Minibinder design against a 5-bromo-4-chloroindolyl phosphate hydrolysis protein

A tyrosine, one of two side by side on a helix, stands out at the site examined on this target, the 5-bromo-4-chloroindolyl phosphate hydrolysis protein of Pseudoflavonifractor phocaeensis (the sequence may be one domain of it). All structures and binding effects below came from computation, not experiment.

Target sequence: MDQPKAKQESAPKGMEREDAVLAEIRSVNDLIENPELSRKIDRIGEITGKIFAYLRENPDKEDQLRSFLSYYLPTTLKVLRAYAQMESQDVEGENITATKARIEGMMDKVVEGFEAQLDKLFQNNAMDITSDVAVLEQMLKSDGLSQGDGLQLGG

Starting binder, 91 residues: EKEKIEELKKKLEELRELFDKFEKNGGTEEDFKYLFKMIDEFEKEIKKLSKDDDDKDEIKKLLVEIVELEVLVVDFILSKLDKYAKFFDDD

The predicted pose of the binder on its target:
């Protein structure tokens, strides 16, 4: 079952990478018994999925969002795996309890931070694209020119 | 086994000092990736020792202490999330 491939994560295609990232988040979540923490991990998976959906429509934004996915998300997952390791070892003590509580509190900030970053990206994109495209589409529908293939606003 | 535990205790202190140095001097992303690699190797050594059951309490304490360090490193990295967004706001 756990025969890891000798291959590194060389630049996989966008859809295979998306599935692998979401599967990793679910894998970490399966290790967590705390239901409140598990729900926050589910929320991170949802945000990550929305980021991937955004990238499908905005591939030129990949480097900006890849930094969040390549740095902040893996960093968060390292902490969650450490949390699960502490649960599996049945470790007791005041330091262990404090560390678990710190991780639980940190996850609220992680979710808020990821949501804020995502909202900023969608707000900027929505202001520029929605106003121009919606007006143009309404004009085309009014004139009966709904094809749109030759209506590229390049340049 | 007791020698290995003492080696791990010394390594833990070195990792704490390394993080303190990176935190104060503004460590790079590469610096923190290196620190995480060292923490991961530390945890693997702990797993090998826990199979023996000879010094369970000290092994559990080392596990807690390395996780505490990892949490501090992650908390520091995540505190930069807002500042990172401001860099991208700069037209």

The starting binder, which had no reliably modelled position on the target, was the first running best. Each trial changed the running best of the moment.

Trial 1. The change p.Val64Ile, in binder helix 3, left predicted affinity about level and was not kept. The slightly larger isoleucine rested against target Val91, Asn95 and Ile96, but gaining a defined position brought no evident advantage.

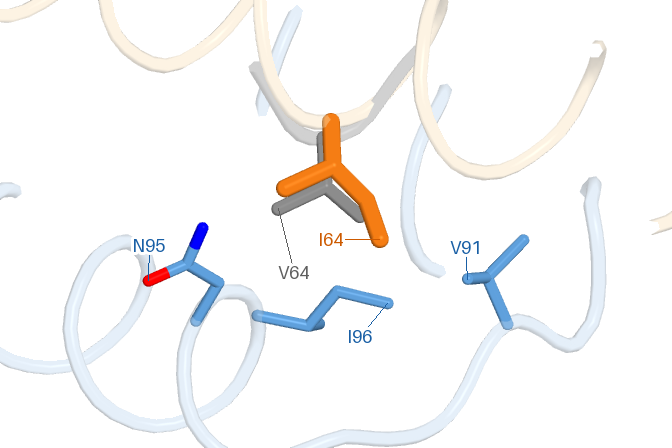
The change p.Val64Ile near target Val91, Asn95 and Ile96, with the old side chain gray, the new one orange and target residues blue. Dashes in these pictures mark polar contacts in a single prediction; the description keeps to bonds found in a majority of the models.

Trial 2. In a binder loop, p.Leu81Phe was predicted to be harmless but no help, and was set aside. Neither leucine nor the aromatic ring gave a trustworthy placement.

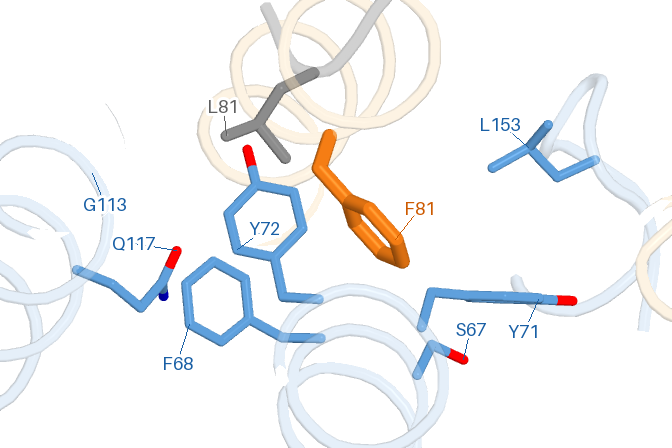
The change p.Leu81Phe with target Phe68, Tyr71, Tyr72 and Gln117.

Trial 3. With p.Lys60Met and p.Val64Leu in helix 3, computed binding went down, and both were dropped. The pair removed a charge and added hydrophobic bulk, but there were no dependable contacts to explain the loss.

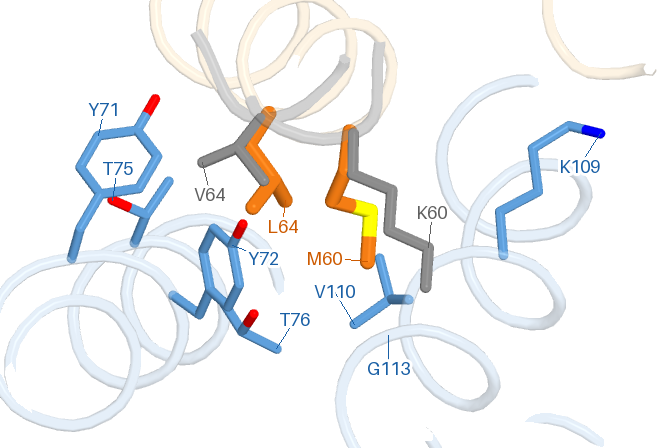
The changes p.Lys60Met and p.Val64Leu with target Tyr71, Tyr72 and Val110.

Trial 4. Together, p.Glu68Tyr and p.Leu78Ile in helix 3 were expected to reduce affinity and were discarded. One traded an acid for a ring and the other moved a side-chain branch; the placement remained too uncertain to blame either.

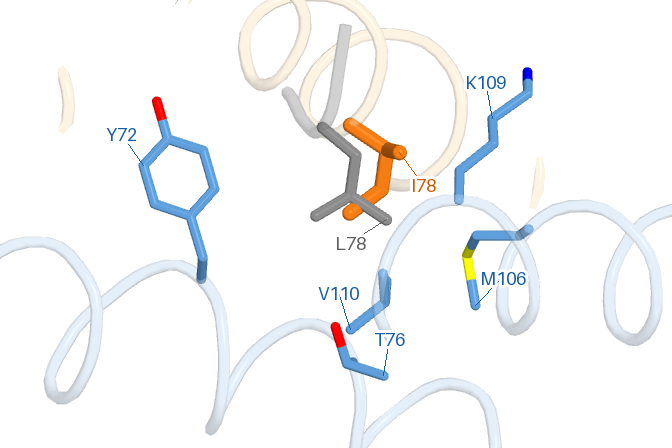
The change p.Leu78Ile near target Tyr72, Met106 and Val110.

Trial 5. The changes p.Phe32Trp in helix 2 and p.Ile77Trp in helix 3 lowered predicted affinity and were not retained. Two bulky indole rings still left the binder without a settled position.

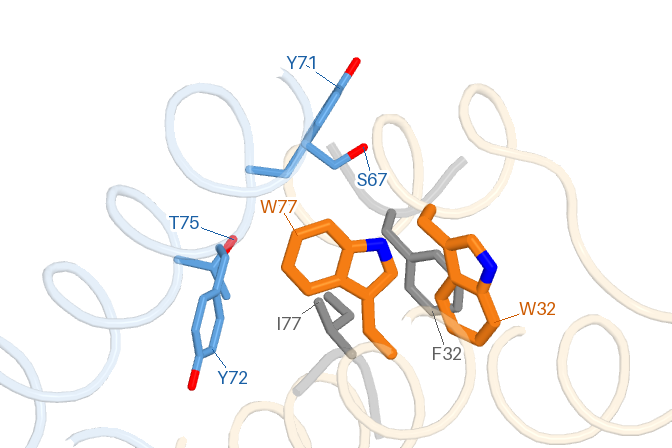
The changes p.Phe32Trp and p.Ile77Trp near target Tyr71 and Tyr72.

Trial 6. Combining p.Lys60Ile with p.Leu63Ser in helix 3 was predicted to be harmful, so the running best stood. The pair shifted hydrophobic character one turn along the helix, with no reliable interface to interpret.

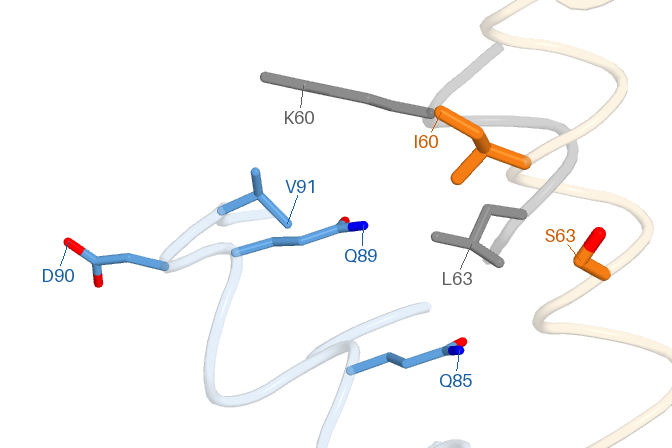
The changes p.Lys60Ile and p.Leu63Ser near target Gln85, Gln89 and Val91.

Trial 7. After p.Lys60Phe and p.Phe76Tyr in helix 3, computed binding fell, and neither was kept. Docking remained uncertain. Every hydrophobic replacement of binder Lys60 so far had fared poorly, though always alongside another change.

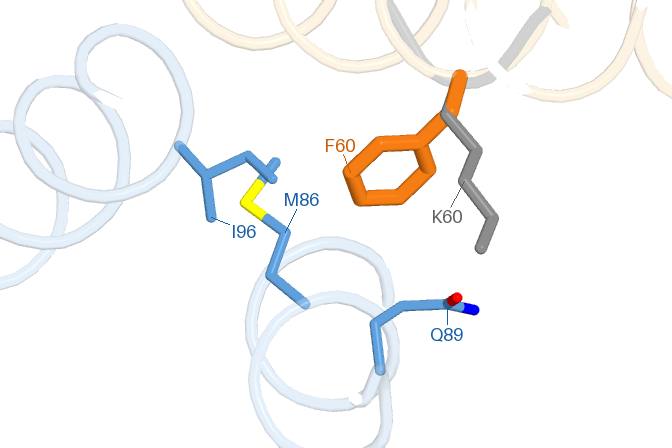
The change p.Lys60Phe near target Met86, Gln89 and Ile96.

Trial 8. The pair p.Arg16Glu in helix 1 and p.Ala85Leu in a loop was expected to enhance affinity and became the running best. The binder now had a defined position, with its Leu85 lying against target Gly113 and Lys120 and forming a backbone hydrogen bond to that lysine. Binder Glu16 made no persistent target contact. The longer leucine may have supplied an anchor, but the two changes were not separated.

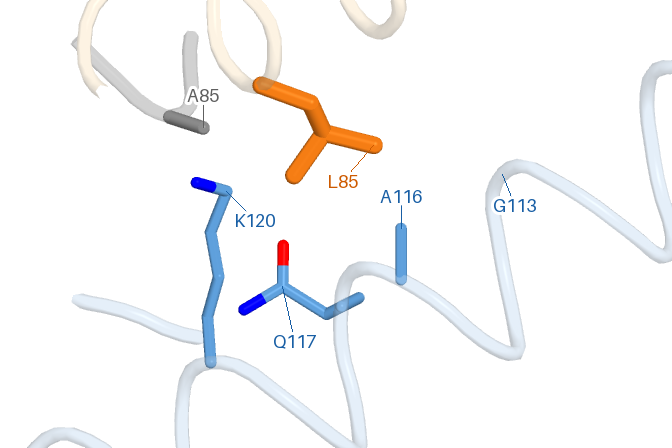
The change p.Ala85Leu with target Gly113, Ala116, Gln117 and Lys120.

Trial 9. With p.Glu70Lys and p.Asp75Arg in helix 3, predicted affinity decreased sharply, and both were rejected. Binder Glu70 had rested against target Lys78, while binder Asp75 only grazed target Met106. After the double charge reversal, the binder could no longer be placed reliably. Repulsion from the site's basic residues was a plausible cause.

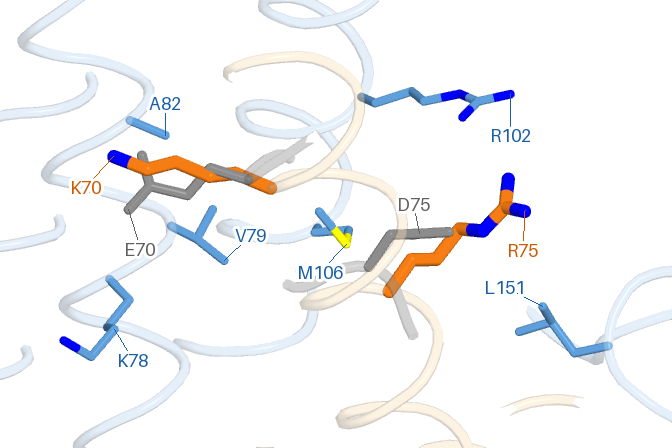
The changes p.Glu70Lys and p.Asp75Arg with target Lys78, Arg102 and Met106.

Trial 10. At the binder's C-terminus, p.Asp91Asn was predicted to be neutral and was not adopted. Neither acid nor amide held a lasting target contact, which probably explained the indifference. Elsewhere, binder Leu63 lost touch with target Gln85.

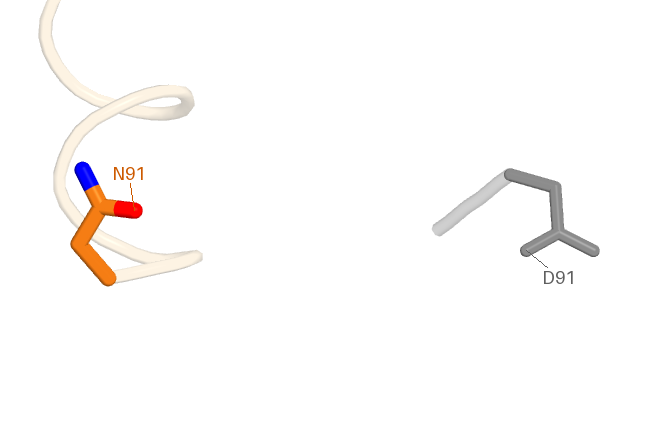
The change p.Asp91Asn, with no target residue close enough to draw.

Trial 11. The change p.Ile77Met in helix 3 sent computed binding far down and was discarded. The isoleucine had nestled against target Tyr71 and Tyr72; with methionine, the defined binding position was lost. A compact, branched side chain apparently suited these rings better than a long, flexible one.

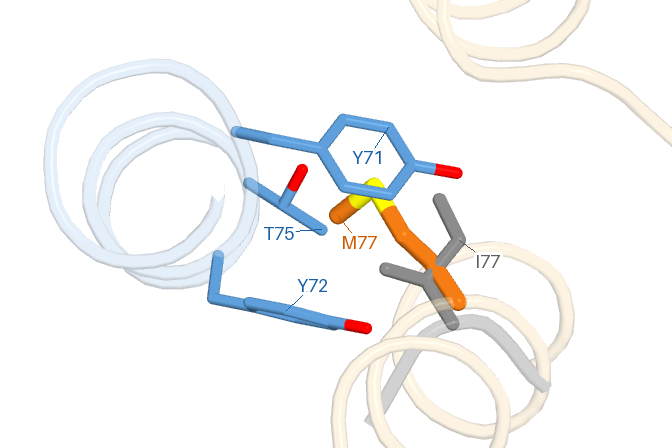
The change p.Ile77Met beside target Tyr71, Tyr72 and Thr75.

Trial 12. Pairing p.Glu29Asn in helix 2 with p.Val71Ala in helix 3 was predicted to be harmful, and the pair was dropped. Binder Glu29 had touched target Tyr71, and binder Val71 had met target Val79, Arg102 and Ile103. Shortening both left the placement uncertain, without showing which mattered.

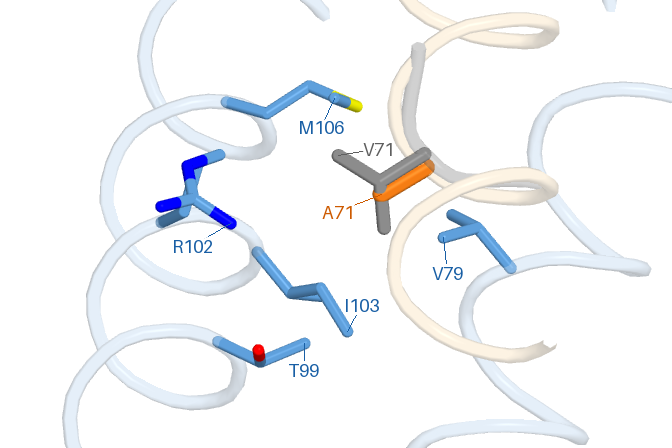
The change p.Val71Ala near target Val79, Arg102 and Ile103.

Trial 13. Predicted affinity increased with p.Phe36Leu in helix 2, which was carried forward. Phenylalanine had contacted target Thr75 and Lys78, whereas leucine kept only Lys78. Binder Glu70 gained a salt bridge to that lysine, and binder Lys33 and Glu68 reached target Tyr71 and Asn95, respectively. Contacts with target Gln85 and Thr99 were lost, including a hydrogen bond. The smaller side chain may have let the helices settle more favorably.

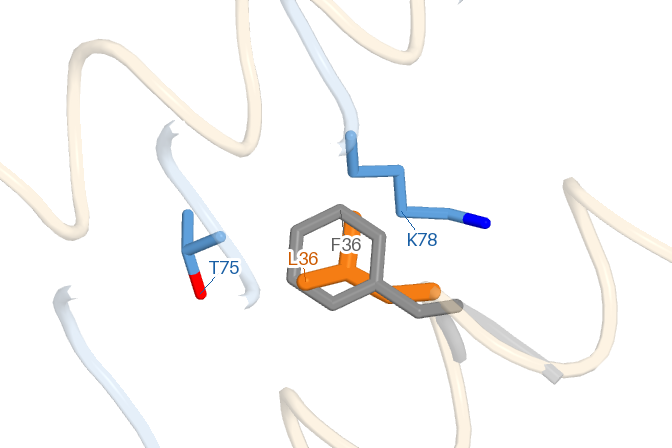
The change p.Phe36Leu beside target Thr75 and Lys78.

Trial 14. The change p.Leu78Phe in helix 3 raised computed binding and entered the running best. Leucine had reached only target Val110; the ring also met target Phe68, Tyr72 and Phe114, probably filling this aromatic patch more completely. The binder shifted, its Leu36 moving from target Lys78 to Tyr72 and its Glu43 forming a salt bridge with target Lys78. Binder Lys33 gained target Ser67, while binder Glu29 and Phe32 left target Tyr71.

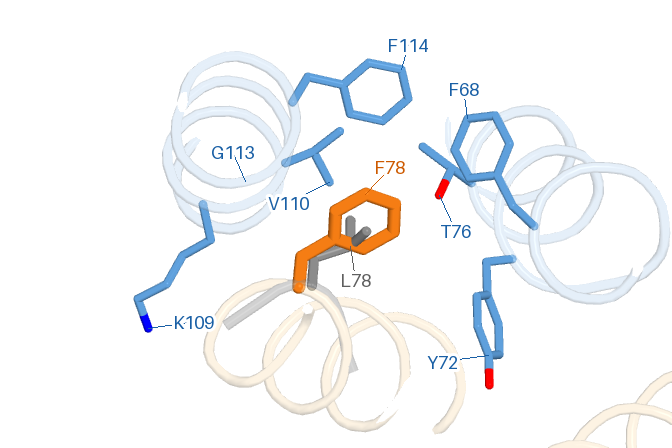
The change p.Leu78Phe among target Phe68, Tyr72, Val110 and Phe114.

Trial 15. In helix 3, p.Glu68Phe was expected to reduce affinity and was not kept. The glutamate had made a hydrogen bond to target Thr99 and a salt bridge to target Arg102. Phenylalanine touched both but could form neither bond, a loss that apparently outweighed new contacts by binder Glu29 and Val64. Tyrosine here had also been part of an unfavorable pair in trial 4.

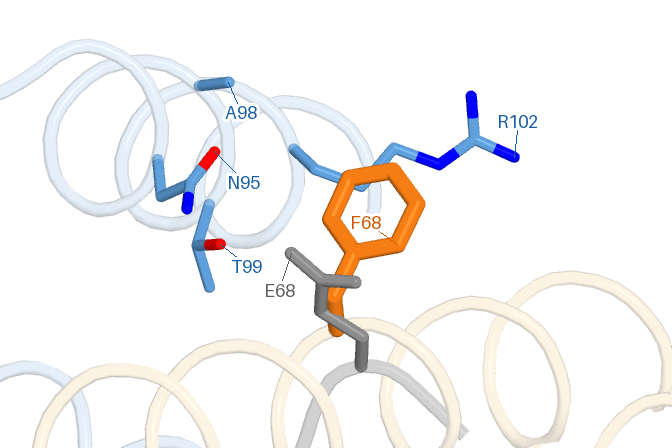
The change p.Glu68Phe beside target Thr99 and Arg102.

Trial 16. Together, p.Val64Ile and p.Val71Ala in helix 3 were predicted to be helpful, and both were kept. Binder Val64 had only brushed target Thr99, whereas isoleucine lay against target Asn95, Ile96 and Thr99. Binder Ala71 retained the valine's contact with target Met106 but not Arg102, which binder Leu72 picked up. Binder Glu29 gained a hydrogen bond to target Tyr72 and binder Leu81 reached target Ala116, while the Thr99 hydrogen bond and a Thr75 contact disappeared. Neither change had brought a predicted gain in trials 1 and 12, so the benefit probably depended on their pairing or on the altered interface.

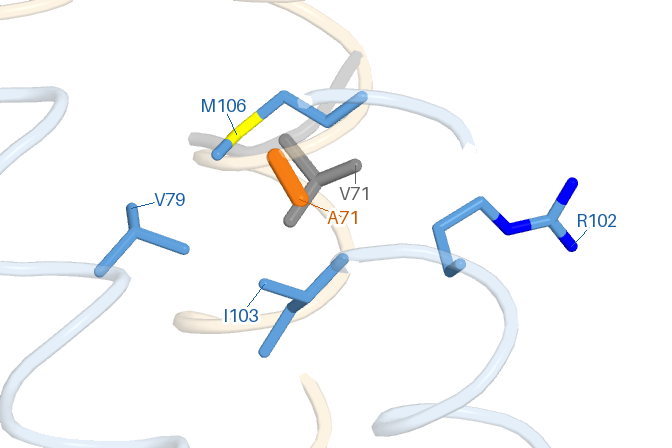
The change p.Val71Ala with target Val79, Arg102, Ile103 and Met106.

Trial 17. With p.Asp75Glu in helix 3, predicted affinity was essentially unchanged, and aspartate stayed. Both acids lay against target Met106 and Lys109, suggesting room for either length. Binder Leu81 lost its contact with target Ala116.

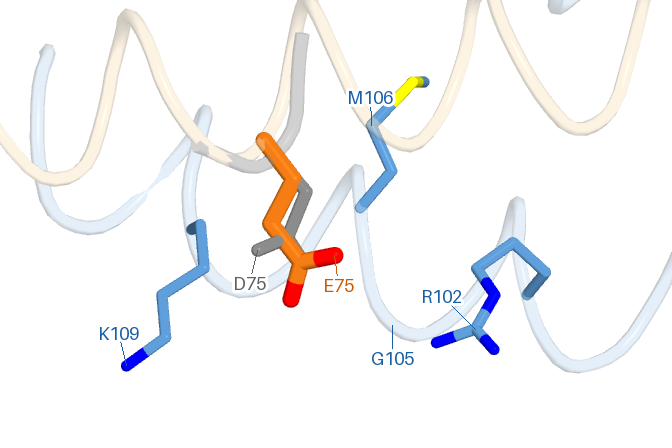
The change p.Asp75Glu beside target Met106 and Lys109.

Trial 18. The change p.Phe78Arg in helix 3 was expected to reduce affinity greatly and was rejected. The ring had contacted target Tyr72, Lys109, Val110 and Phe114; arginine kept only Tyr72, and the binder sat differently. A positive charge likely suited neither the hydrophobic patch nor the neighboring lysine.

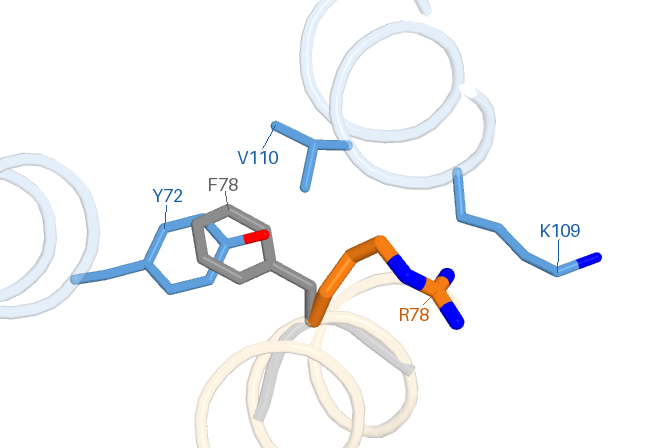
The change p.Phe78Arg with target Tyr72, Lys109 and Val110.

The best design overall came from trial 16 and carried p.Arg16Glu, p.Phe36Leu, p.Val64Ile, p.Val71Ala, p.Leu78Phe and p.Ala85Leu. Its predicted binding was far better than the start's, with a confidently modelled interface.

Final binder: EKEKIEELKKKLEELEELFDKFEKNGGTEEDFKYLLKMIDEFEKEIKKLSKDDDDKDEIKKLLIEIVELEALVVDFIFSKLDKYLKFFDDD

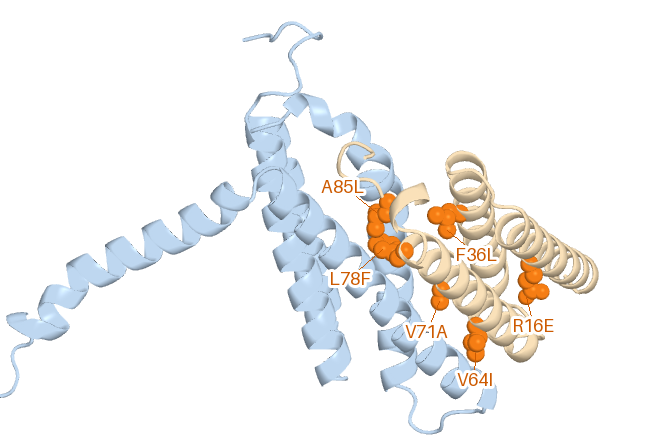
The final complex, with the target pale blue, the binder pale orange and side chains differing from the start as orange spheres.

The predictions favored hydrophobic side chains around target Tyr72 and the nearby Phe68, Val110 and Phe114: phenylalanine at binder position 78, isoleucine at 77 and leucine rather than phenylalanine at 36. Leucine at binder 85 and the Ile64 and Ala71 combination were favored only as tested, in pairs. Binder Phe87 and Phe88, never varied, extended the packing to target Ile51, Tyr54, Leu65 and Leu121.

Acidic side chains matched the target's basic residues in the final model. Binder Asp40, Glu43 and Glu70 paired with target Lys78, binder Glu68 with target Arg102, and binder Asp82 with target Lys120, although only Glu68 was tested alone. Either acid served at binder 75. The predictions argued against arginine at binder 78, methionine at 77, an aromatic ring at 68, and reversing the charges at 70 and 75 together.